Q: A phenylalanine juts from a helix at the binding site of this target, an HTH cro/C1-type domain-containing protein from Bacteroidales. We have a 94-residue minibinder to go with it.

Target: MKPLGQLIKEELAAQERSVSWFARKLNIDRSNVYRLFQKNSIDTLLLARICRVLGKNFFEILSGEFDRVHNSRQ

Starting binder: SPSTYFNVAGGKLTAKTLARMLRIYAEVLPPEKRISPDYAERIAEAILELAKKRKSPRARKRFALYVVGRVMRLFLSGASDEEIDAELREARGQ

The predicted pose of the binder on its target:
Amino acid sequence: MKPLGQLIKEELAAQERSVSWFARKLNIDRSNVYRLFQKNSIDTLLLARICRVLGKNFFEILSGEFDRVHNSRQ
Amino acid sequence: SPSTYFNVAGGKLTAKTLARMLRIYAEVLPPEKRISPDYAERIAEAILELAKKRKSPRARKRFALYVVGRVMRLFLSGASDEEIDAELREARGQ
């Protein structure tokens, strides 16, 4: 399974957004965005901000069993 | 198990931090569907209370963040307070 930072990098690319745009939205330096892409674990408040900026629930993606079980319950 | 990705680098996980996370993410919703500070804190406190069943601070943190992901999913689906309560009861059994 891919590192969390790699999943974020791939989502940014899929949305066709630049690293510069992402850094600005997160209010961090471009160098820190590149470091972020290398991480397996990320600060939870930063991750919540990333989820908001990209409109994607990375917490849910990481909890794949949750979706499978709860979707079957209706 | 969701253990691989919920390593929090920021130290101790509190109800205020969890409530902040929930509110930050809920801002993807239209303004009229966003959650209040009081509601977010009540959910966060319920999650931490459930996590007390775990024996270590690390296990409590991982369980709490696992439940947060499930609750965030329900926010996006428009879940009622009753559906969120049901999710918290289900997480209690895990």
């Amino acid at each position: 399974m891919k590192p969390l930072g790699q999943l974020i990098k791939e989502e940014l690319a899929a949305q066709e957004r630049s690293v510069s745009w992402f850094a600005r939205k997160l209010n961090i330096d471009r160098s820190n965005v590149y470091r972020l892409f290398q991480k397996n674990s990320i600060d939870t408040l930063l991750l919540a901000r990333i989820c908001r900026v990209l409109g994607k629930n990375f917490f849910e993606i990481l909890s794949g069993e949750f979706d499978r079980v709860h979707n079957s319950r209706q | 198990s969701p253990s691989t990705y919920f390593n929090v680098a920021g130290g101790k996980l509190t109800a205020k931090t969890l409530a902040r996370m929930l509110r930050i993410y809920a801002e993807v919703l239209p303004p009229e569907k966003r959650i209040s500070p009081d509601y977010a804190e009540r959910i966060a406190e319920a999650i931490l209370e459930l996590a007390k069943k775990r024996k270590s601070p690390r296990a409590r943190k991982r369980f709490a963040l696992y439940v947060v992901g499930r609750v965030m999913r329900l926010f996006l689906s428009g879940a009622s307070d009753e559906e969120i309560d049901a999710e918290l009861r289900e997480a209690r059994g895990q």

How should we read the results of each swap in the binder?

A: The structures are computed rather than measured, so every effect on binding is a prediction. Each step is compared with the parent, the best design so far.

Q: Binder R70, in helix 3, has no steady target contact. With R70->L, does the predicted hold change?

A: Yes, it weakens. No reliable pose emerges, and the contacts don't explain why.

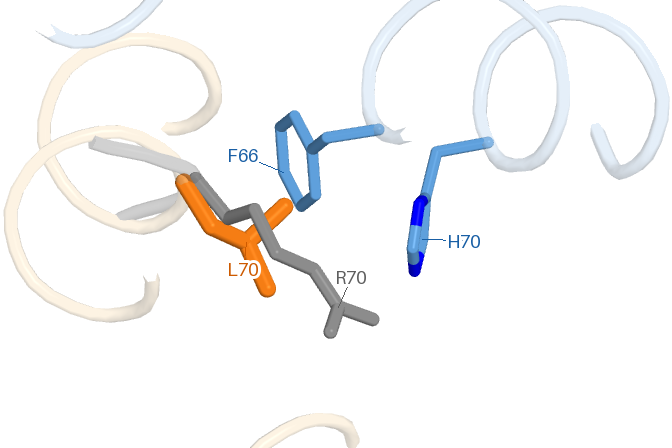
R70->L overlaid on the parent's pose near target F66 and H70, with the old side chain gray, the new one orange and target residues blue. Each close-up shows one of several predicted models, with close polar atoms joined by dashes; only those that persist from model to model count as bonds in the text.

Q: I24, in helix 1, rests against target A48, R49 and R52. Does I24->Y damage modeled binding?

A: It does; binding suffers and the pose becomes uncertain. Tyrosine may be too bulky to lie against this target helix.

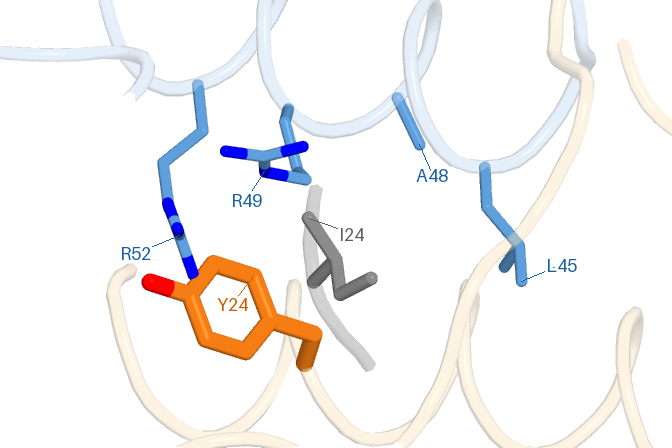
I24->Y overlaid on the parent's pose, with target L45, A48, R49 and R52.

Q: Loop residue P2 has no steady contact, Y5 touches target M1, P3, L4 and L62, and M72 meets target F59. Would P2->Y + Y5->E + M72->F be preferred over the parent?

A: No, the parent is predicted to bind better, and the variant has no dependable pose. Glutamate may suit Y5's oily surroundings poorly, but the swaps can't be separated.

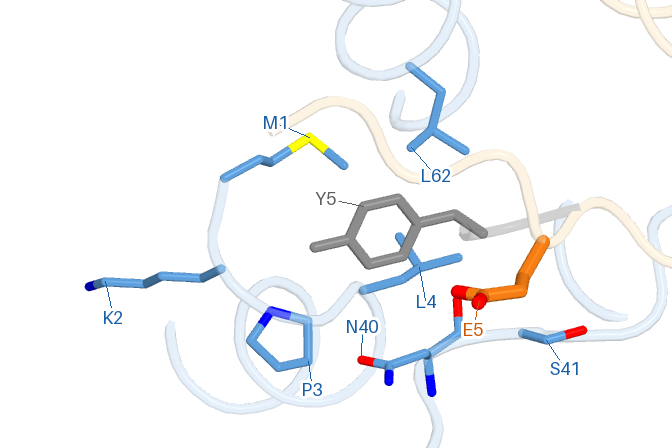
Y5->E near target M1, P3, L4 and L62.

Q: Y25 touches target C51 and N57, L65 touches target T44, and E87 has no steady partner. Is Y25->H + L65->M + E87->F an improvement?

A: No, it's a predicted step backward, with no settled pose. Histidine may be too polar there, though any of the three could be responsible.

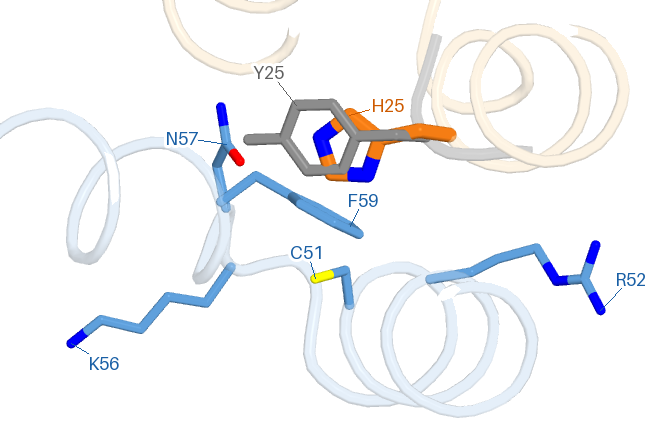
Y25->H near target C51, R52 and N57.

Q: E90, in helix 4, makes no lasting target contact. Does E90->Q reduce affinity?

A: No, predicted affinity seems steady. Glutamine also stays clear of the target, so this charge probably matters little. The parent stays.

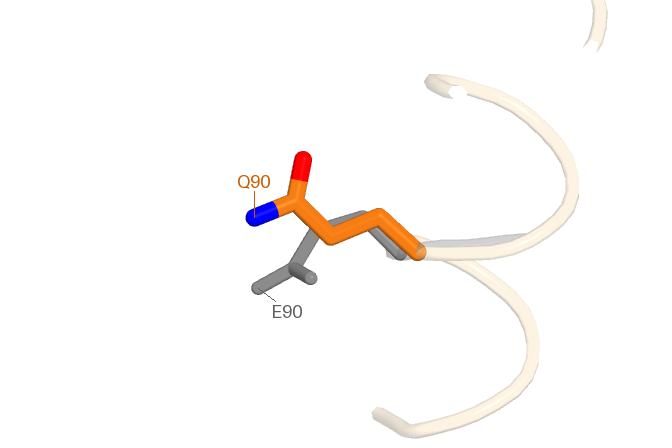
E90->Q, with the old binder laid onto the new pose and no target residue nearby.

Q: Y25, in helix 1, lies against target C51 and N57. With Y25->F alone, does the binder hold on differently?

A: Yes, it is predicted to hold on far better, and this becomes the parent. F25 touches the same residues. The pocket likely suits a nonpolar ring, and burying tyrosine's hydroxyl may carry a cost.

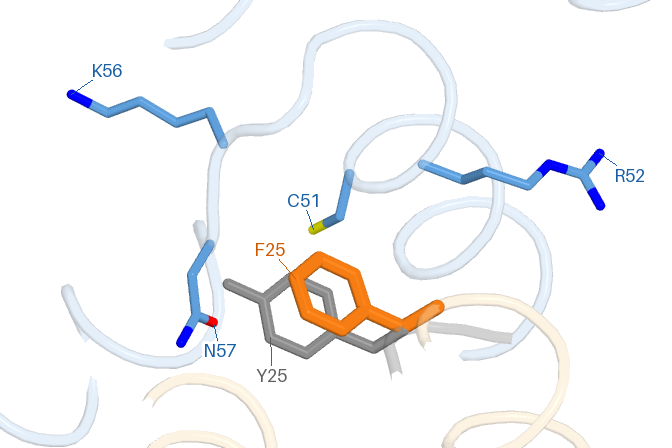
Y25->F beside target C51 and N57.

Q: Binder Y66, in helix 3, contacts target S63, F66 and D67, hydrogen-bonding to S63 and D67. Does Y66->S damage binding?

A: It does; modeled binding suffers badly. Serine only rests against S63, and a new salt bridge from binder R70 to target D67 doesn't compensate. The ring's broad surface is probably needed.

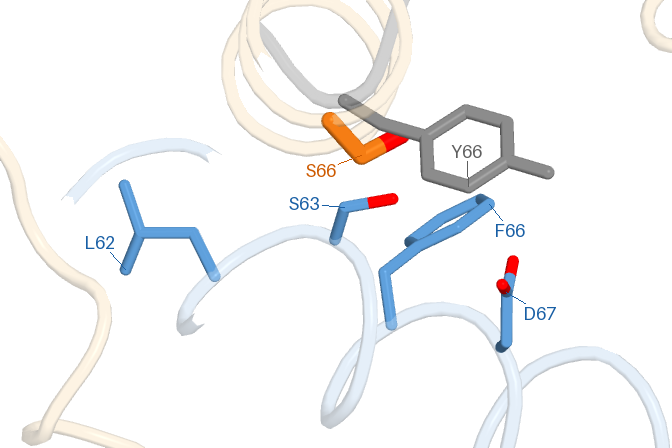
Y66->S with target L62, S63, F66 and D67.

Q: V68, also in helix 3, leans on target F59. Would V68->M be preferred?

A: No, the parent is expected to bind far better. Methionine still meets F59, and binder R62 gains contact with target F66, so the contacts leave the drop unexplained.

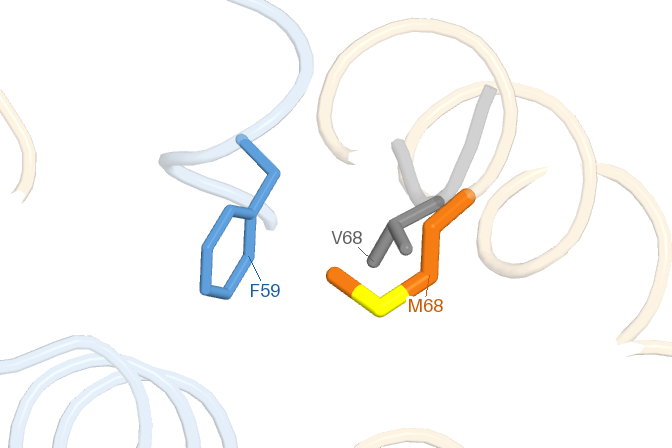
V68->M beside target F59.

Q: Loop residue A9 touches target D43, V68 touches target F59, and G69 makes a backbone hydrogen bond to target N57. Is A9->P + V68->M + G69->A an improvement?

A: Yes, a predicted improvement, and all three carry forward. A69 keeps the hydrogen bond and joins M68 against F59, while P9 only grazes target D43, T44 and L45. Binder S1, P2 and Y5 gain contacts as N7, V8 and L65 lose some. Since V68->M hurts alone, its companions apparently offset it or change its fit. Alanine may steady the helix and proline the loop, but neither is isolated.

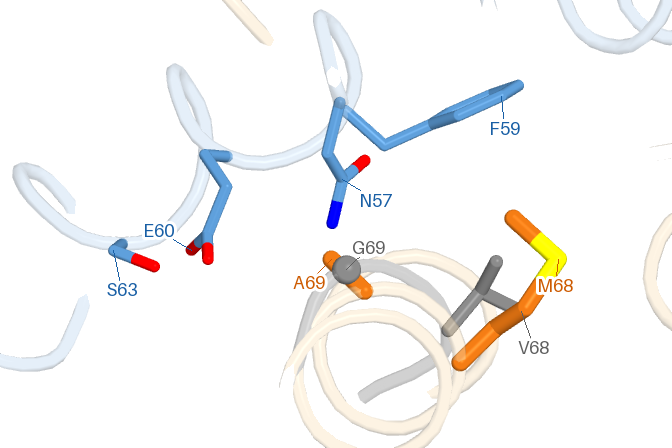
G69->A and V68->M with target N57, F59, E60 and S63.

Q: L74, in helix 3, has no steady target contact. Does L74->G reduce affinity?

A: No, computed affinity seems steady, and the parent stays. Glycine makes no contact either, though it generally makes helices less stable.

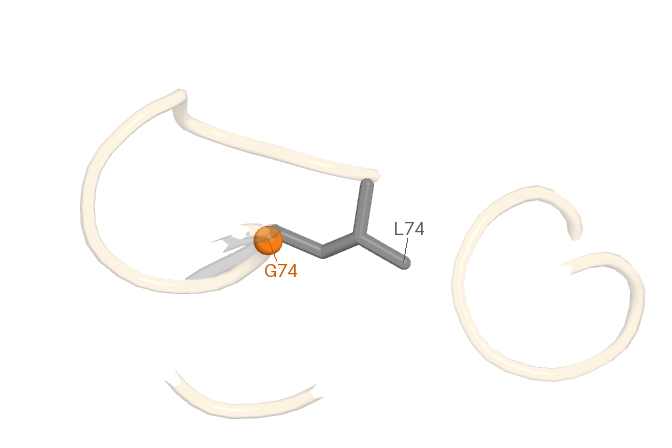
L74->G, with no target residue nearby.

Q: Binder F63, in helix 3, lies against target F66. With F63->E, does the hold change?

A: Yes, the predicted hold is much weaker. Glutamate loses that contact and the pose shifts: helix 3 gains other contacts while binder S1 and P2 let go of target E65 and I61. Ring-to-ring packing probably helps seat the binder.

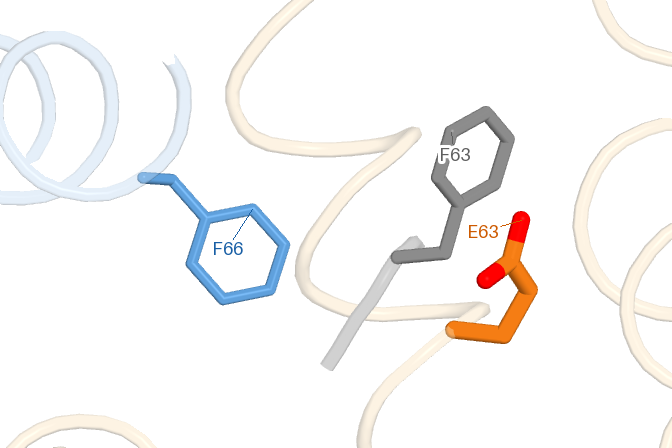
F63->E near target F66.

Q: N7 forms backbone hydrogen bonds with target I42 and T44. M21 touches target T44, L45 and A48, and Y66 touches target L62, S63 and F66. Does N7->D + M21->L + Y66->S damage binding?

A: It does; predicted binding suffers greatly, with no trustworthy pose. Y66->S is costly alone on an earlier parent, so it may be enough here.

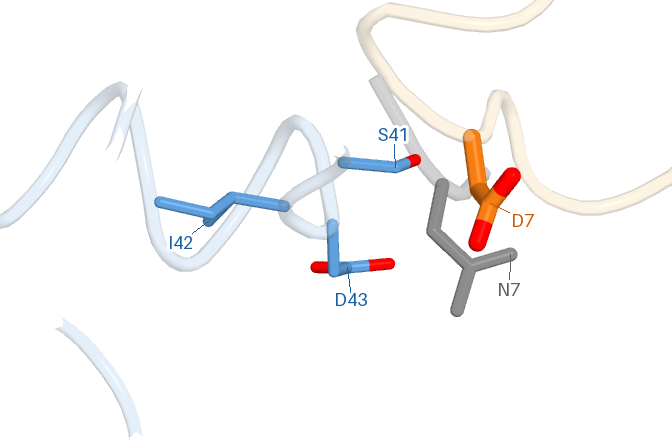
N7->D near target S41, I42 and D43.

Q: E27, in helix 1, rests on target R52 and forms a salt bridge with it. Would E27->Y be preferred?

A: No; neither is predicted to bind better, so E27 stays. Tyrosine still lies against R52, and binder Y5 picks up target N40. That packing may make up for the lost charge pair.

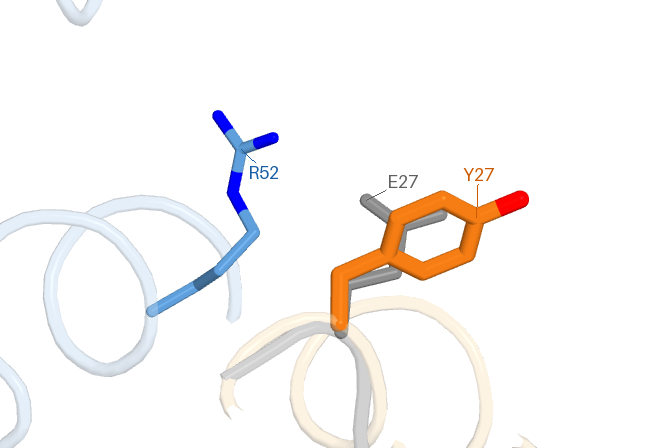
E27->Y beside target R52.

Q: P9 grazes target D43, T44 and L45, while M21 and I24 cover the target helix from T44 to R52. Is P9->E + M21->L + I24->T an improvement?

A: No, it's a large predicted step backward, and the pose is unresolved. Threonine offers less nonpolar surface, leucine has a different shape, and glutamate could repel D43. Any might contribute.

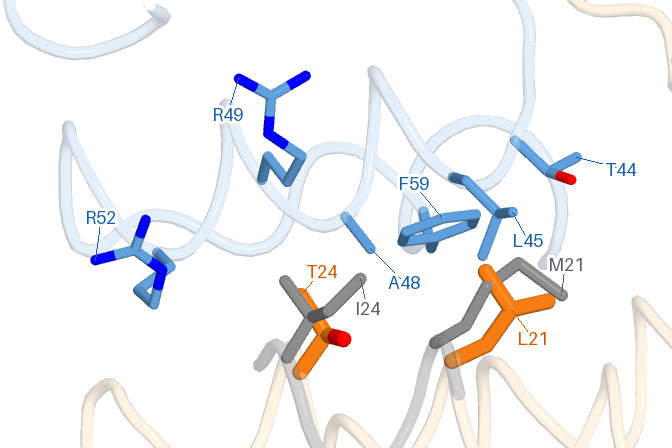
I24->T and M21->L with target T44, L45, A48, R49 and R52.

Q: P9 brushes target D43 through L45, binder R62 touches target F66, and binder Y66 touches target L62, S63 and F66. Does P9->Y + R62->V + Y66->W reduce affinity?

A: Yes, modeled affinity falls sharply. V62 and W66 still reach F66, but target L62 now meets Y9 instead of W66, and binder S1, P2 and Y5 lose contacts. The larger rings may displace the N-terminal loop, though no swap is isolated.

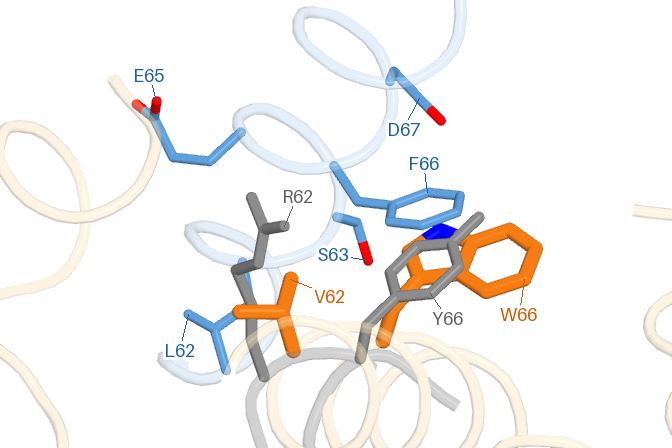
Y66->W and R62->V with target L62, S63, E65 and F66.

Q: A69 touches target F59 and hydrogen-bonds through its backbone to target N57. With A69->E, does the hold change?

A: Yes, it is predicted to loosen greatly. Glutamate hydrogen-bonds to target N57 and S63 and still meets F59, but it sits close to target E60, and the binder's N-terminal loop loses contacts. Repulsion between the acids likely outweighs the hydrogen bonds.

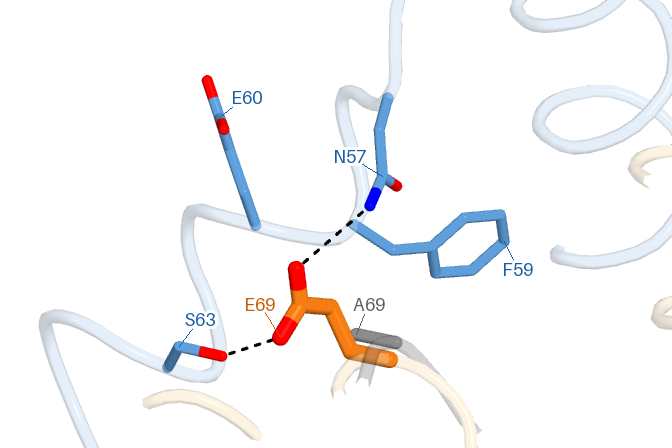
A69->E with target N57, F59, E60 and S63.

Q: Y39, in helix 2, has no steady target contact. Does Y39->R damage binding?

A: It doesn't; predicted binding improves, making this the parent. Arginine has no steady contact either, and binder P2 loses touch with target E65, so the contacts don't account for the gain.

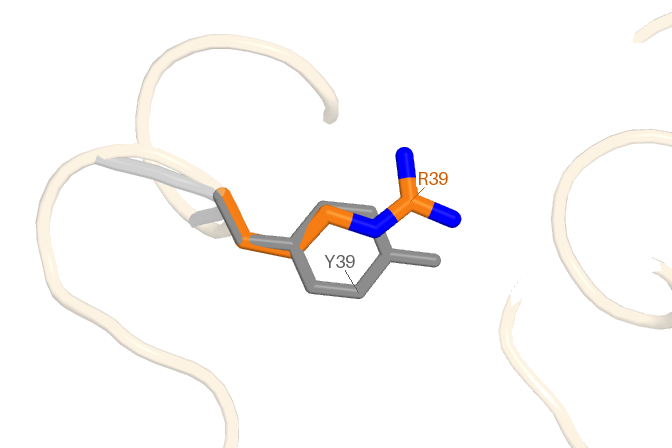
Y39->R, with no target residue nearby.

Q: F25 sits against target C51. Would F25->M be preferred?

A: No, the parent is expected to bind better. Methionine reaches target A48 as well as C51, and binder M21 and L76 gain contacts, while M72 loses target N57. A rigid ring may fill this pocket better than a flexible chain.

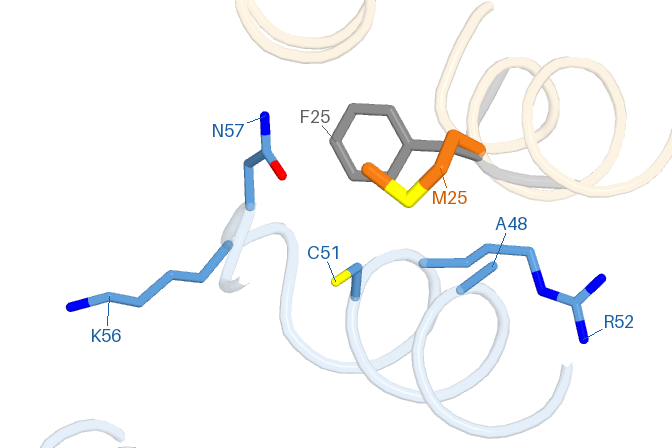
F25->M with target A48, C51 and N57.

Q: R73, in helix 3, rests on target E60 and forms a salt bridge with it. Is R73->S an improvement?

A: No, it's a major predicted step backward, with no reliable pose. Serine is short and uncharged, so the likely cause is losing both the charge pair and the packing.

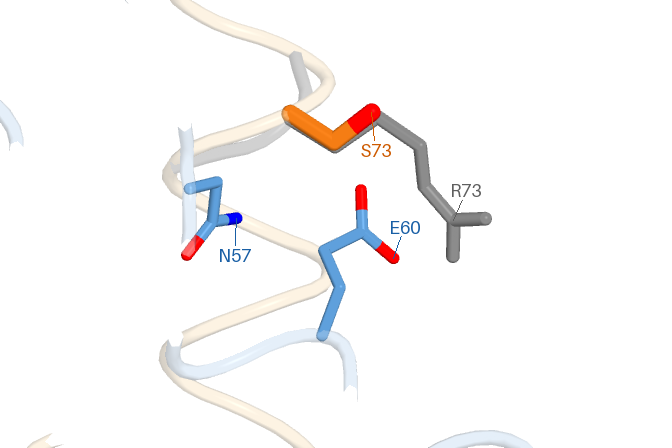
R73->S overlaid on the parent's pose, with target N57 and E60.

Q: Which design comes out best?

A: The one carrying A9->P + Y25->F + Y39->R + V68->M + G69->A. It is predicted to bind far better than the start, with a confidently modeled interface.

Final binder: SPSTYFNVPGGKLTAKTLARMLRIFAEVLPPEKRISPDRAERIAEAILELAKKRKSPRARKRFALYVMARVMRLFLSGASDEEIDAELREARGQ

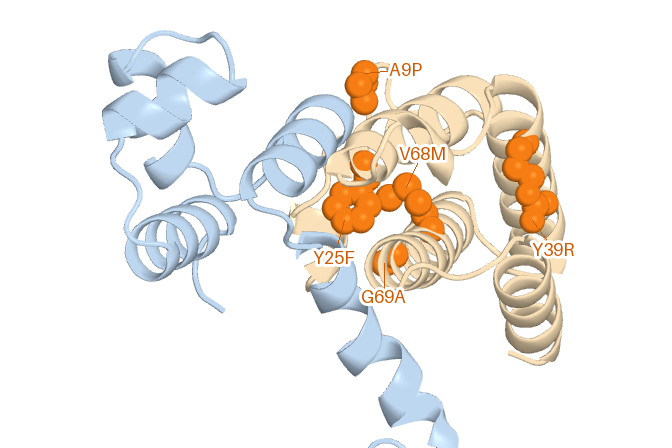
The final complex, with the target pale blue, the binder pale orange and side chains that differ from the start as orange spheres.

Q: What does this target want from a binder?

A: The predictions favor broad nonpolar coverage with a charge pair at the edge. Target F59, the phenylalanine we began with, is surrounded by binder F6, M68, A69 and M72. Binder M21 and I24 lie along the target helix around A48, and position 25 does best with phenylalanine against target C51. Aromatic F63 and Y66 cover target F66, while Y5 and N7 attach the N-terminal loop through backbone hydrogen bonds. Binder R73 should keep its salt bridge to target E60, whereas position 27 tolerates either glutamate or tyrosine against target R52.

The predictions disfavor a bulky ring at binder position 24, a hydroxyl on the ring at 25, acids at 63 or 69, and serine at 66 or 73. Methionine at 68 is favored only in company with P9 and A69.